# Editing a minibinder against a regulator of nucleoside diphosphate kinase

The target, a regulator of nucleoside diphosphate kinase from Flavobacteriaceae, or possibly one domain of it: MKYDVIIIEKVEYELLKRIVSMAHYYKDSTYRASIEKLRNELDLAKIVSEKKMPKDVVRFNSKVEIATPFSVNKTYQIVTPDQSNIKENKVSILAPMGLALFGYAQGDEVEWEFPTGKNSIKIIGVEQIPKAIKI

The starting binder, 84 residues long: SEIERIAFIIFEKLMVVGDYELLNYFGKKYGKIKKEEKDDPKGIKKMIKVILEVAKEARKNASPELKKEYDKLIKKAEKLLKEQ

In silico complex, binder last:
């Protein structure tokens, strides 16, 4: 992880904390562990102003291009759960893919436990989309 | 291998959709066979059967476009199973 901690703008921080707190209703133990990991990372997050946000970080509304070992490059947009839309490649921040990519930067490699073993997903592009986020 | 490629593609699709129950099932069944029977011809056959089971289950509630993608993966896995 390029920046060692999550770097996040204050409004996005408050939104993500709210989303994570509501997610503890899920029953799946693996999913709960991933949510707790994100909650702990948010406790250590560096909260910055919009002007100080690094431009290569995966944040809300970012279009993230990934390279995988077995398929062509794919692009997903990381969104709030209510904005999820598989047809438009809008992936909820709470989906396994969203949880894995959030807070990483372009050039980072994300290690995942696949059924075939440990593999990495490379973040080859990040396009931040500066929109007003409603809380 | 082609088996590993198909498994990875299915896993990725489940991660995007957020089907945690099927993800956990797939990881547990496929991963156990791979660790315990990776060099056994019977183990390879079992892995393909798990791939087919998971793909067919995931297909049931998939969108029309995603169903077409699963059908392609199922056909490939069925062909591989016949070759074992």
């Amino acid at each position: 992880m390029k920046y060692d901690v999550i770097i996040i703008e204050k409004v996005e921080y408050e939104l993500l904390k709210r989303i994570v707190s509501m997610a503890h209703y899920y029953k799946d133990s693996t999913y709960r562990a991933s949510i707790e990991k994100l909650r702990n990372e948010l406790d250590l997050a560096k909260i910055v102003s919009e002007k100080k946000m690094p431009k290569d970080v995966v944040r809300f509304n970012s279009k993230v291009e990934i390279a995988t070992p077995f398929s062509v490059n794919k692009t997903y947009q990381i969104v709030t759960p209510d904005q999820s839309n598989i047809k438009e490649n809008k992936v909820s921040i709470l989906a396994p893919m969203g949880l894995a990519l959030f807070g990483y930067a372009q050039g980072d490699e994300v290690e995942w436990e696949f059924p075939t073993g440990k593999n990495s997903i490379k973040i080859i592009g990040v396009e931040q989309i500066p929109k007003a986020i409603k809380i | 291998s082609e088996i590993e490629r198909i498994a990875f593609i299915i896993f990725e699709k489940l991660m995007v959709v957020g089907d945690y129950e099927l993800l956990n099932y797939f990881g547990k069944k496929y991963g156990k066979i791979k660790k315990e029977e990776k060099d056994d011809p019977k183990g390879i056959k079992k892995m393909i059967k798990v791939i087919l089971e998971v793909a067919k289950e995931a297909r049931k509630n998939a969108s029309p476009e995603l169903k077409k993608e699963y059908d392609k993966l199922i056909k490939k896995a069925e062909k591989l199973l016949k070759e074992q």

The binder's first helix lies against a largely hydrophobic surface that includes target Phe70, Tyr76, Met97, Trp112 and Phe114. Its second helix runs from target Tyr31 and Pro96 to the loop carrying target Pro115 and Thr116.

All structures and binding effects here are computed predictions, with no laboratory measurement behind them. Each mutant is made from the incumbent, the best design so far, and compared with it. Residues belong to the binder unless marked as the target's.

## 1. F8K/Y20K/F26L

Q: Phe8 in helix 1 rests on target Thr68, Phe70 and Phe114. In helix 2, Tyr20 meets target Asp28, Tyr31 and Pro96, and Phe26 meets target Pro115. Is complex formation favoured or disfavoured by F8K/Y20K/F26L?

A: Disfavoured in the prediction, with no reliable placement of the binder. Putting charges where rings cover nonpolar surface is a likely cost, though the edits cannot be separated.

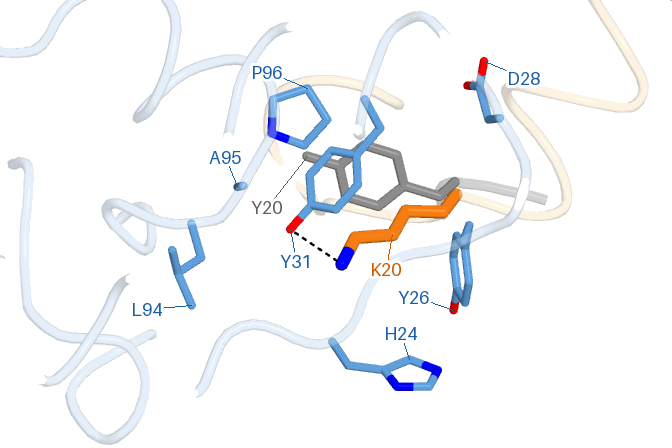
Y20K near target Asp28, Tyr31 and Pro96, with the old side chain gray, the new one orange and target residues blue. Here and below, any dashes link polar atoms that lie close in one sampled model; the description keeps to bonds found in a majority of the models.

## 2. F8L/E12T/F26W

Q: Phe8 and Phe26 contact the target's Phe70 patch and Pro115 respectively. Glu12, in helix 1, forms a salt bridge with target Lys74 and a hydrogen bond with target Tyr76. Is F8L/E12T/F26W better, worse or a tie?

A: Worse, as modelled. Leu8 and Trp26 keep the old partners, but Thr12 loses both polar links. Glu4, Leu23 and Lys34 also lose contacts, suggesting a looser fit overall.

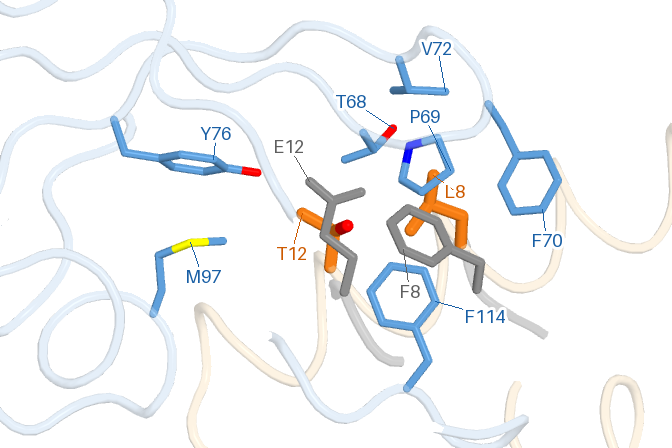
F8L and E12T beside target Phe70, Tyr76 and Phe114.

## 3. G27Q

Q: Gly27 in helix 2 only grazes target Pro115. For predicted binding, is G27Q an upgrade or a downgrade?

A: An upgrade, and the new incumbent. Gln27 lies against target Glu113, Phe114 and Pro115 and hydrogen-bonds to the backbone of target Phe114. It probably fills space that glycine leaves empty, and may also steady the helix.

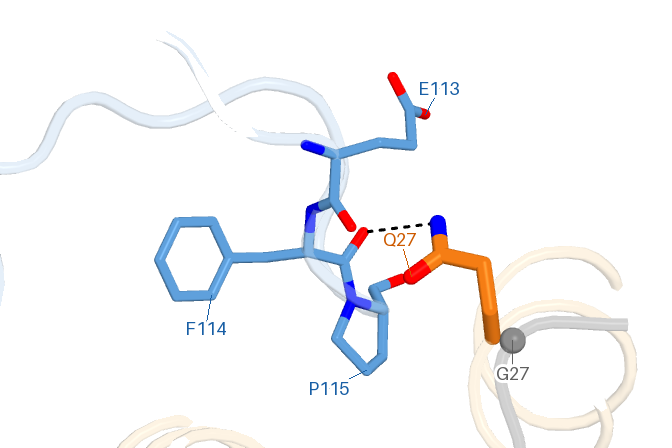
G27Q beside target Glu113, Phe114 and Pro115.

## 4. Y20M/G31W

Q: Besides its ring contacts, Tyr20 now hydrogen-bonds to the backbone of target Leu94. Gly31, further along helix 2, skims target Pro115. Does Y20M/G31W favour or disfavour the complex?

A: It is predicted to disfavour it. Met20 keeps the packing partners without the hydrogen bond, Trp31 hardly engages the target, and Gln27 loses its backbone bond. Either the missing ring or the added bulk could be responsible.

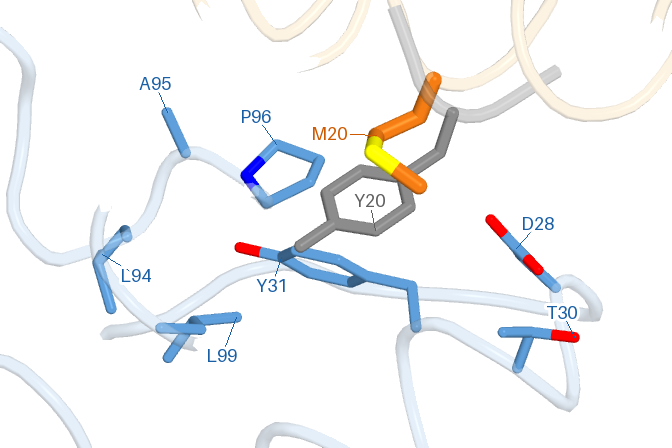
Y20M near target Tyr31, Leu94 and Pro96.

## 5. F8R/Y20K/Q27G

Q: Phe8 covers target Phe70, Tyr20 covers target Tyr31, and Gln27 meets target Glu113 through Pro115. Which tag fits F8R/Y20K/Q27G: better, worse or tie?

A: Worse by a wide computed margin, with no dependable bound structure. Charges again replace rings and the glutamine is gone, so several penalties may add up.

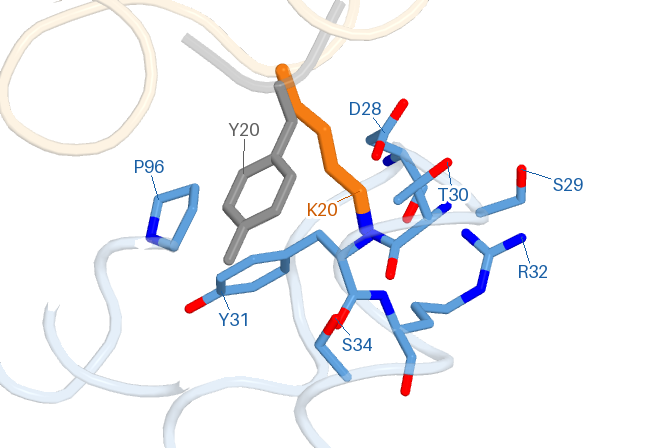
Y20K, with the mutant overlaid on the earlier design's pose, near target Asp28, Tyr31 and Pro96.

## 6. E4M/G18W/F26M

Q: Glu4 in helix 1 contacts target Thr116, loop residue Gly18 brushes target Ala95 and Pro96, and Phe26 leans on target Pro115. Is E4M/G18W/F26M an upgrade or a downgrade?

A: A large predicted downgrade, leaving the binder's position uncertain. Tryptophan may crowd the target or strain a turn suited to glycine, but that edit is not tried alone.

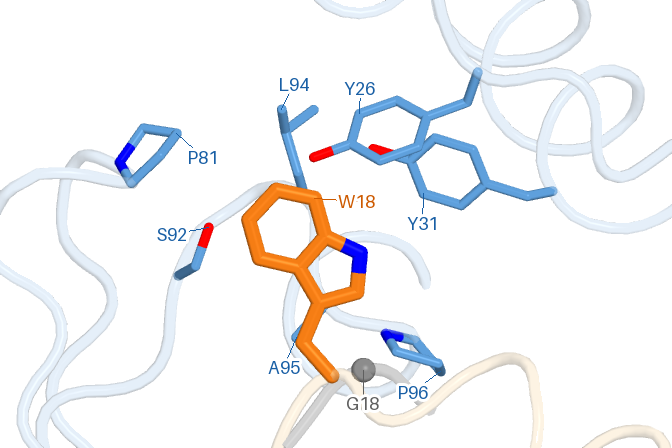
G18W near target Leu94, Ala95 and Pro96.

## 7. F11M

Q: Phe11 in helix 1 nestles against target Trp112, Phe114 and Pro115. Is complex formation favoured or disfavoured by F11M?

A: Disfavoured, as computed. Met11 retains only target Pro115, Tyr20 and Gln27 lose their bonds to the target backbone, and Tyr30 leaves target Thr116. A ring here seems to fit the target's aromatics and help seat helix 2.

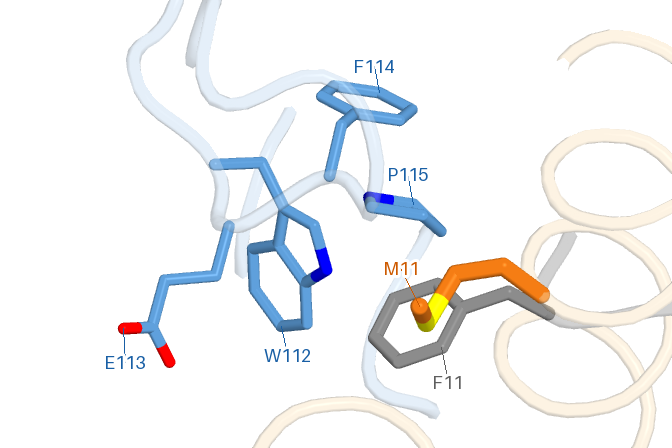
F11M beside target Trp112, Phe114 and Pro115.

## 8. Y20F/F26I/E65H

Q: Tyr20 bonds to target Leu94, Phe26 rests on target Pro115, and Glu65 in helix 4 pairs with target Lys87. Is Y20F/F26I/E65H better, worse or a tie?

A: Worse in the prediction. Phe20 keeps its packing and adds target Tyr26 but lacks the hydrogen bond. Ile26 still meets the proline, while His65 drops the salt bridge. The lost polar links may matter, as may isoleucine's branched shape.

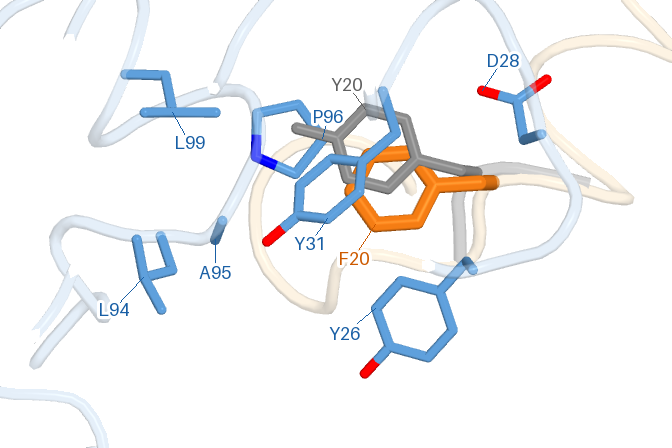
Y20F near target Tyr26, Tyr31 and Leu94.

## 9. E12V

Q: In the incumbent, Glu12 hydrogen-bonds to target Tyr76. For modelled binding, is E12V an upgrade or a downgrade?

A: Neither; a sideways move, so the incumbent stays. Val12 makes only glancing contacts, Met15 gains target Phe114, and Glu65 loses its salt bridge. The hydrogen bond appears dispensable, or else the new packing offsets its loss.

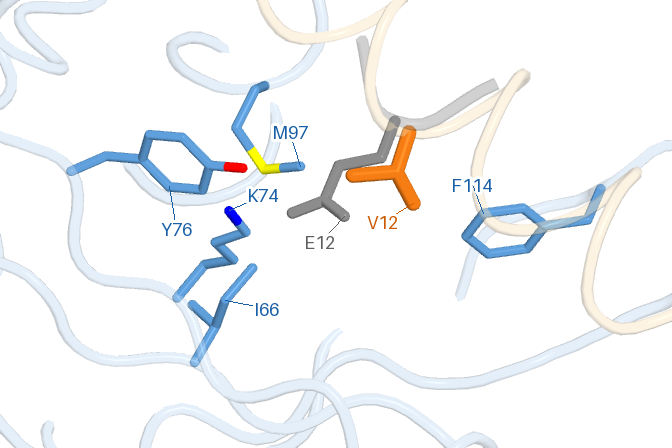
E12V near target Tyr76, Met97 and Phe114.

## 10. E4D/E12L

Q: Glu4 touches target Thr116, and Glu12 bonds to target Tyr76. Does E4D/E12L favour or disfavour the complex?

A: Neither; predicted formation is about the same, and the edits are not kept. Asp4 adds target Phe70 and Leu12 makes only light contacts. Arg5 gains a bond to the target backbone as Gln27 loses one, so small changes may cancel.

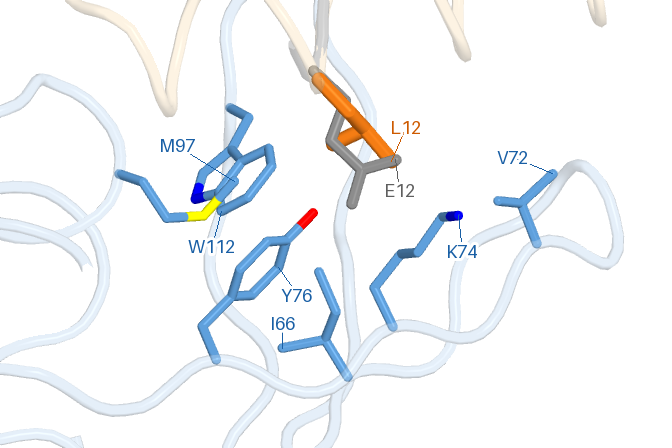
E12L near target Lys74, Tyr76 and Met97.

## 11. M15I

Q: Met15 in helix 1 sits among target Pro96, Met97 and Trp112, and its backbone hydrogen-bonds to that of target Met97. Which tag fits M15I: better, worse or tie?

A: Far worse, as modelled, and no trustworthy complex emerges. Hydrophobicity alone seems insufficient. Isoleucine branches close to the backbone and probably cannot follow methionine's slender, flexible path into the site.

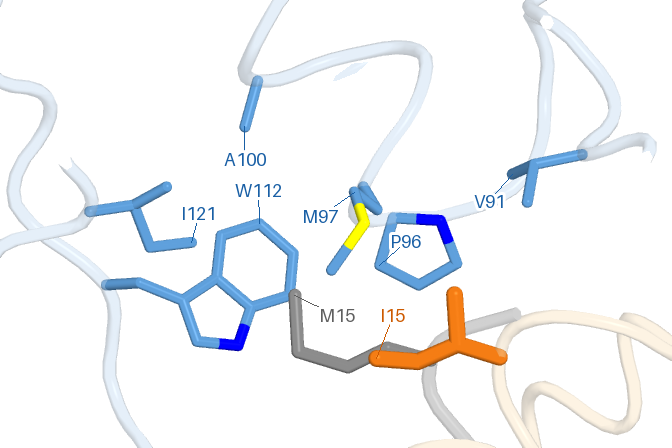
M15I beside target Pro96, Met97 and Trp112.

## 12. F8W/F11K

Q: Phe8 and Phe11 together cover target Thr68, Phe70, Trp112, Phe114 and Pro115. Is F8W/F11K an upgrade or a downgrade?

A: A steep downgrade in predicted binding. Trp8 trades target Phe114 for target Trp112 and Ile121, Lys11 loses target Pro115, and the Glu65 salt bridge disappears. A charge among aromatics is plausibly costly, though the larger ring may contribute.

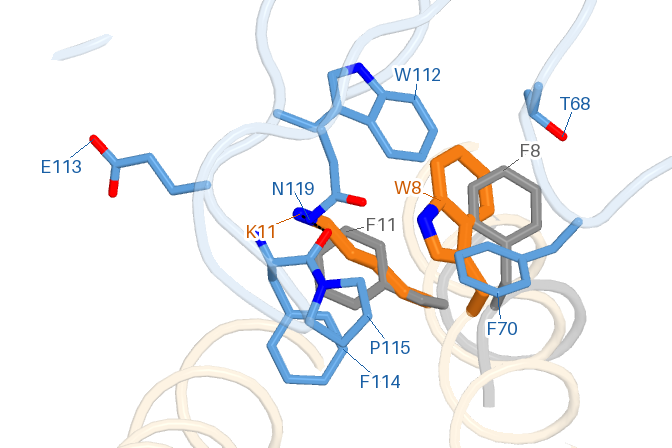
F8W and F11K near target Phe70, Trp112 and Phe114.

## 13. F11Y/E12V/E65D

Q: Phe11 meets target Trp112, Phe114 and Pro115, Glu12 bonds to target Tyr76, and Glu65 pairs with target Lys87. Is complex formation favoured or disfavoured by F11Y/E12V/E65D?

A: Neither; computed formation hardly changes, and the incumbent stands. Tyr11 holds target Phe114 and Pro115, Val12 and Asp65 lose the polar links, and Met15 gains target Phe114. Keeping a ring at position 11 may explain the tolerance.

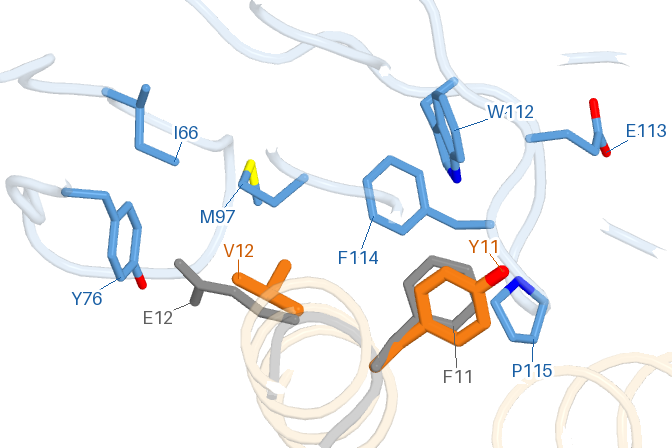
F11Y and E12V near target Tyr76, Phe114 and Pro115.

## 14. Y20W/Y30M

Q: Tyr20 lies on target Asp28, Tyr31 and Pro96 and bonds to target Leu94. Tyr30, also in helix 2, covers target Pro115 and Thr116. Is Y20W/Y30M better, worse or a tie?

A: Better in the prediction, and both edits join the incumbent. Trp20 gives up the hydrogen bond but adds target Tyr26, Thr30 and Leu99, while Met30 keeps only the proline. Lys38 gains a bond to the target backbone and Gln27 loses one. The broader ring is a plausible cause, although neither edit is tested alone.

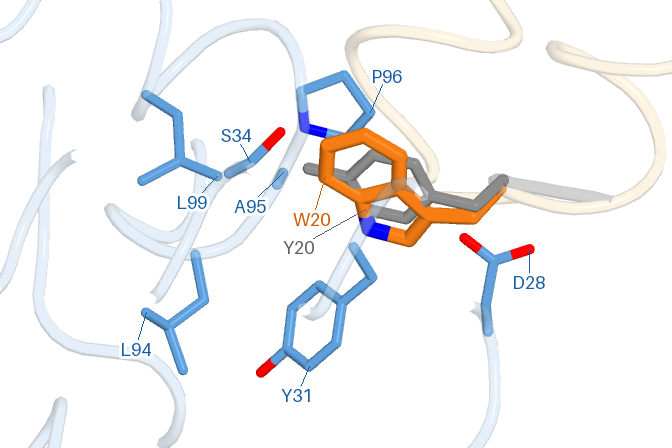
Y20W beside target Tyr31, Pro96 and Leu99.

## 15. L23M

Q: Leu23 in helix 2 presses on target Pro96. For expected binding, is L23M an upgrade or a downgrade?

A: Neither; a sideways move, and leucine stays. Met23 meets the same proline while contacts elsewhere come and go. Either medium-sized hydrophobic side chain seems adequate.

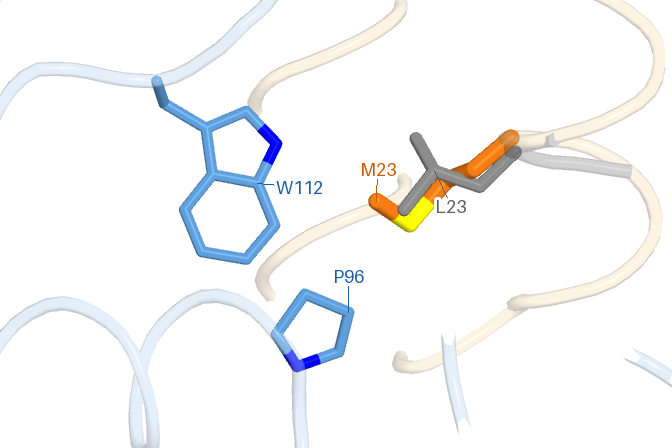
L23M near target Pro96 and Trp112.

## 16. R5I/V17T/K34R

Q: In helix 1, Arg5 grazes target Phe70 and Val17 grazes target Ile86. Lys34 in helix 2 has no consistent partner in the incumbent. Does R5I/V17T/K34R favour or disfavour the complex?

A: It is predicted to favour it, and all three edits are kept. Ile5 has no lasting contact, and Thr17 settles against target Ile86. Arg34 forms a salt bridge with target Glu113, bonds to the backbone of target Pro115 and lies along target Thr116 and Gly117, while Lys38 loses its bond. Arginine's broad, hydrogen-donating tip probably suits this loop, but its share of the gain is not isolated.

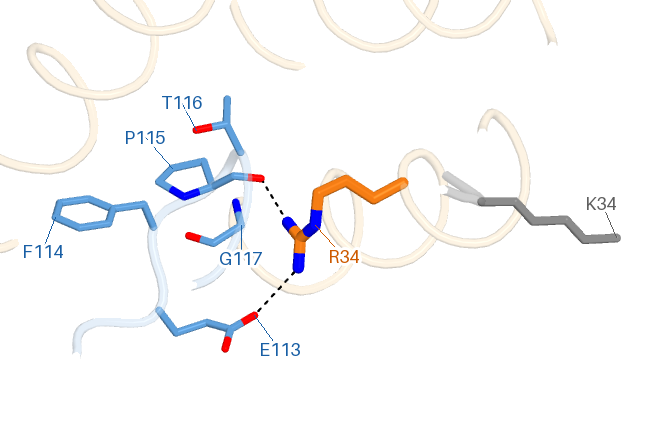
K34R beside target Glu113, Pro115, Thr116 and Gly117.

## The resulting design

The best design is mutant 16, which carries R5I/V17T/Y20W/G27Q/Y30M/K34R. It is predicted to bind far better than the start, with a confidently modelled interface.

Its sequence: SEIEIIAFIIFEKLMVTGDWELLNYFQKKMGKIRKEEKDDPKGIKKMIKVILEVAKEARKNASPELKKEYDKLIKKAEKLLKEQ

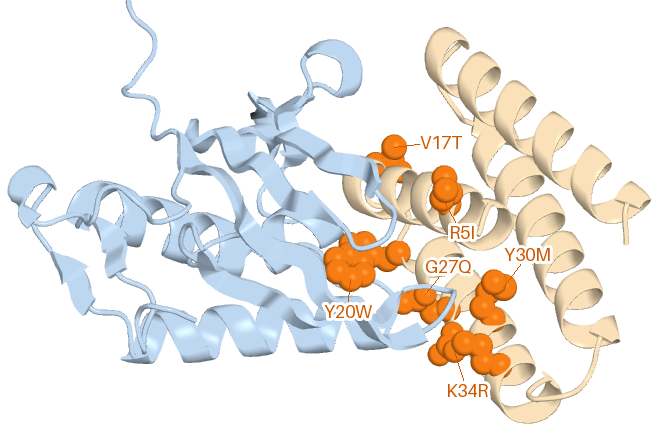
The whole final complex, with the target pale blue, the binder pale orange and side chains that differ from the start as orange spheres.

## What this target wants from a binder

On helix 1, the predictions favour a well-fitted hydrophobic face: Phe8 against target Phe70 and Phe114, an aromatic ring at position 11 against target Phe114 and Pro115, and unbranched Met15 among target Pro96, Met97 and Trp112. Single edits support positions 11 and 15, whereas position 8 changes only in combinations.

On helix 2, they favour glutamine over glycine at position 27, within reach of the target backbone. They also favour designs with tryptophan at 20, spread over target Tyr31, Pro96 and Leu99, and arginine at 34, beside target Glu113, though each arrives with other edits. Positions 4, 12, 23 and 65 tolerate some variation.

The predictions argue against isoleucine at 15 and against removing the ring at 11. With less certainty about individual causes, they also disfavour positive charges at 8, 11 or 20, tryptophan in place of Gly18 or Gly31, and replacing Phe26.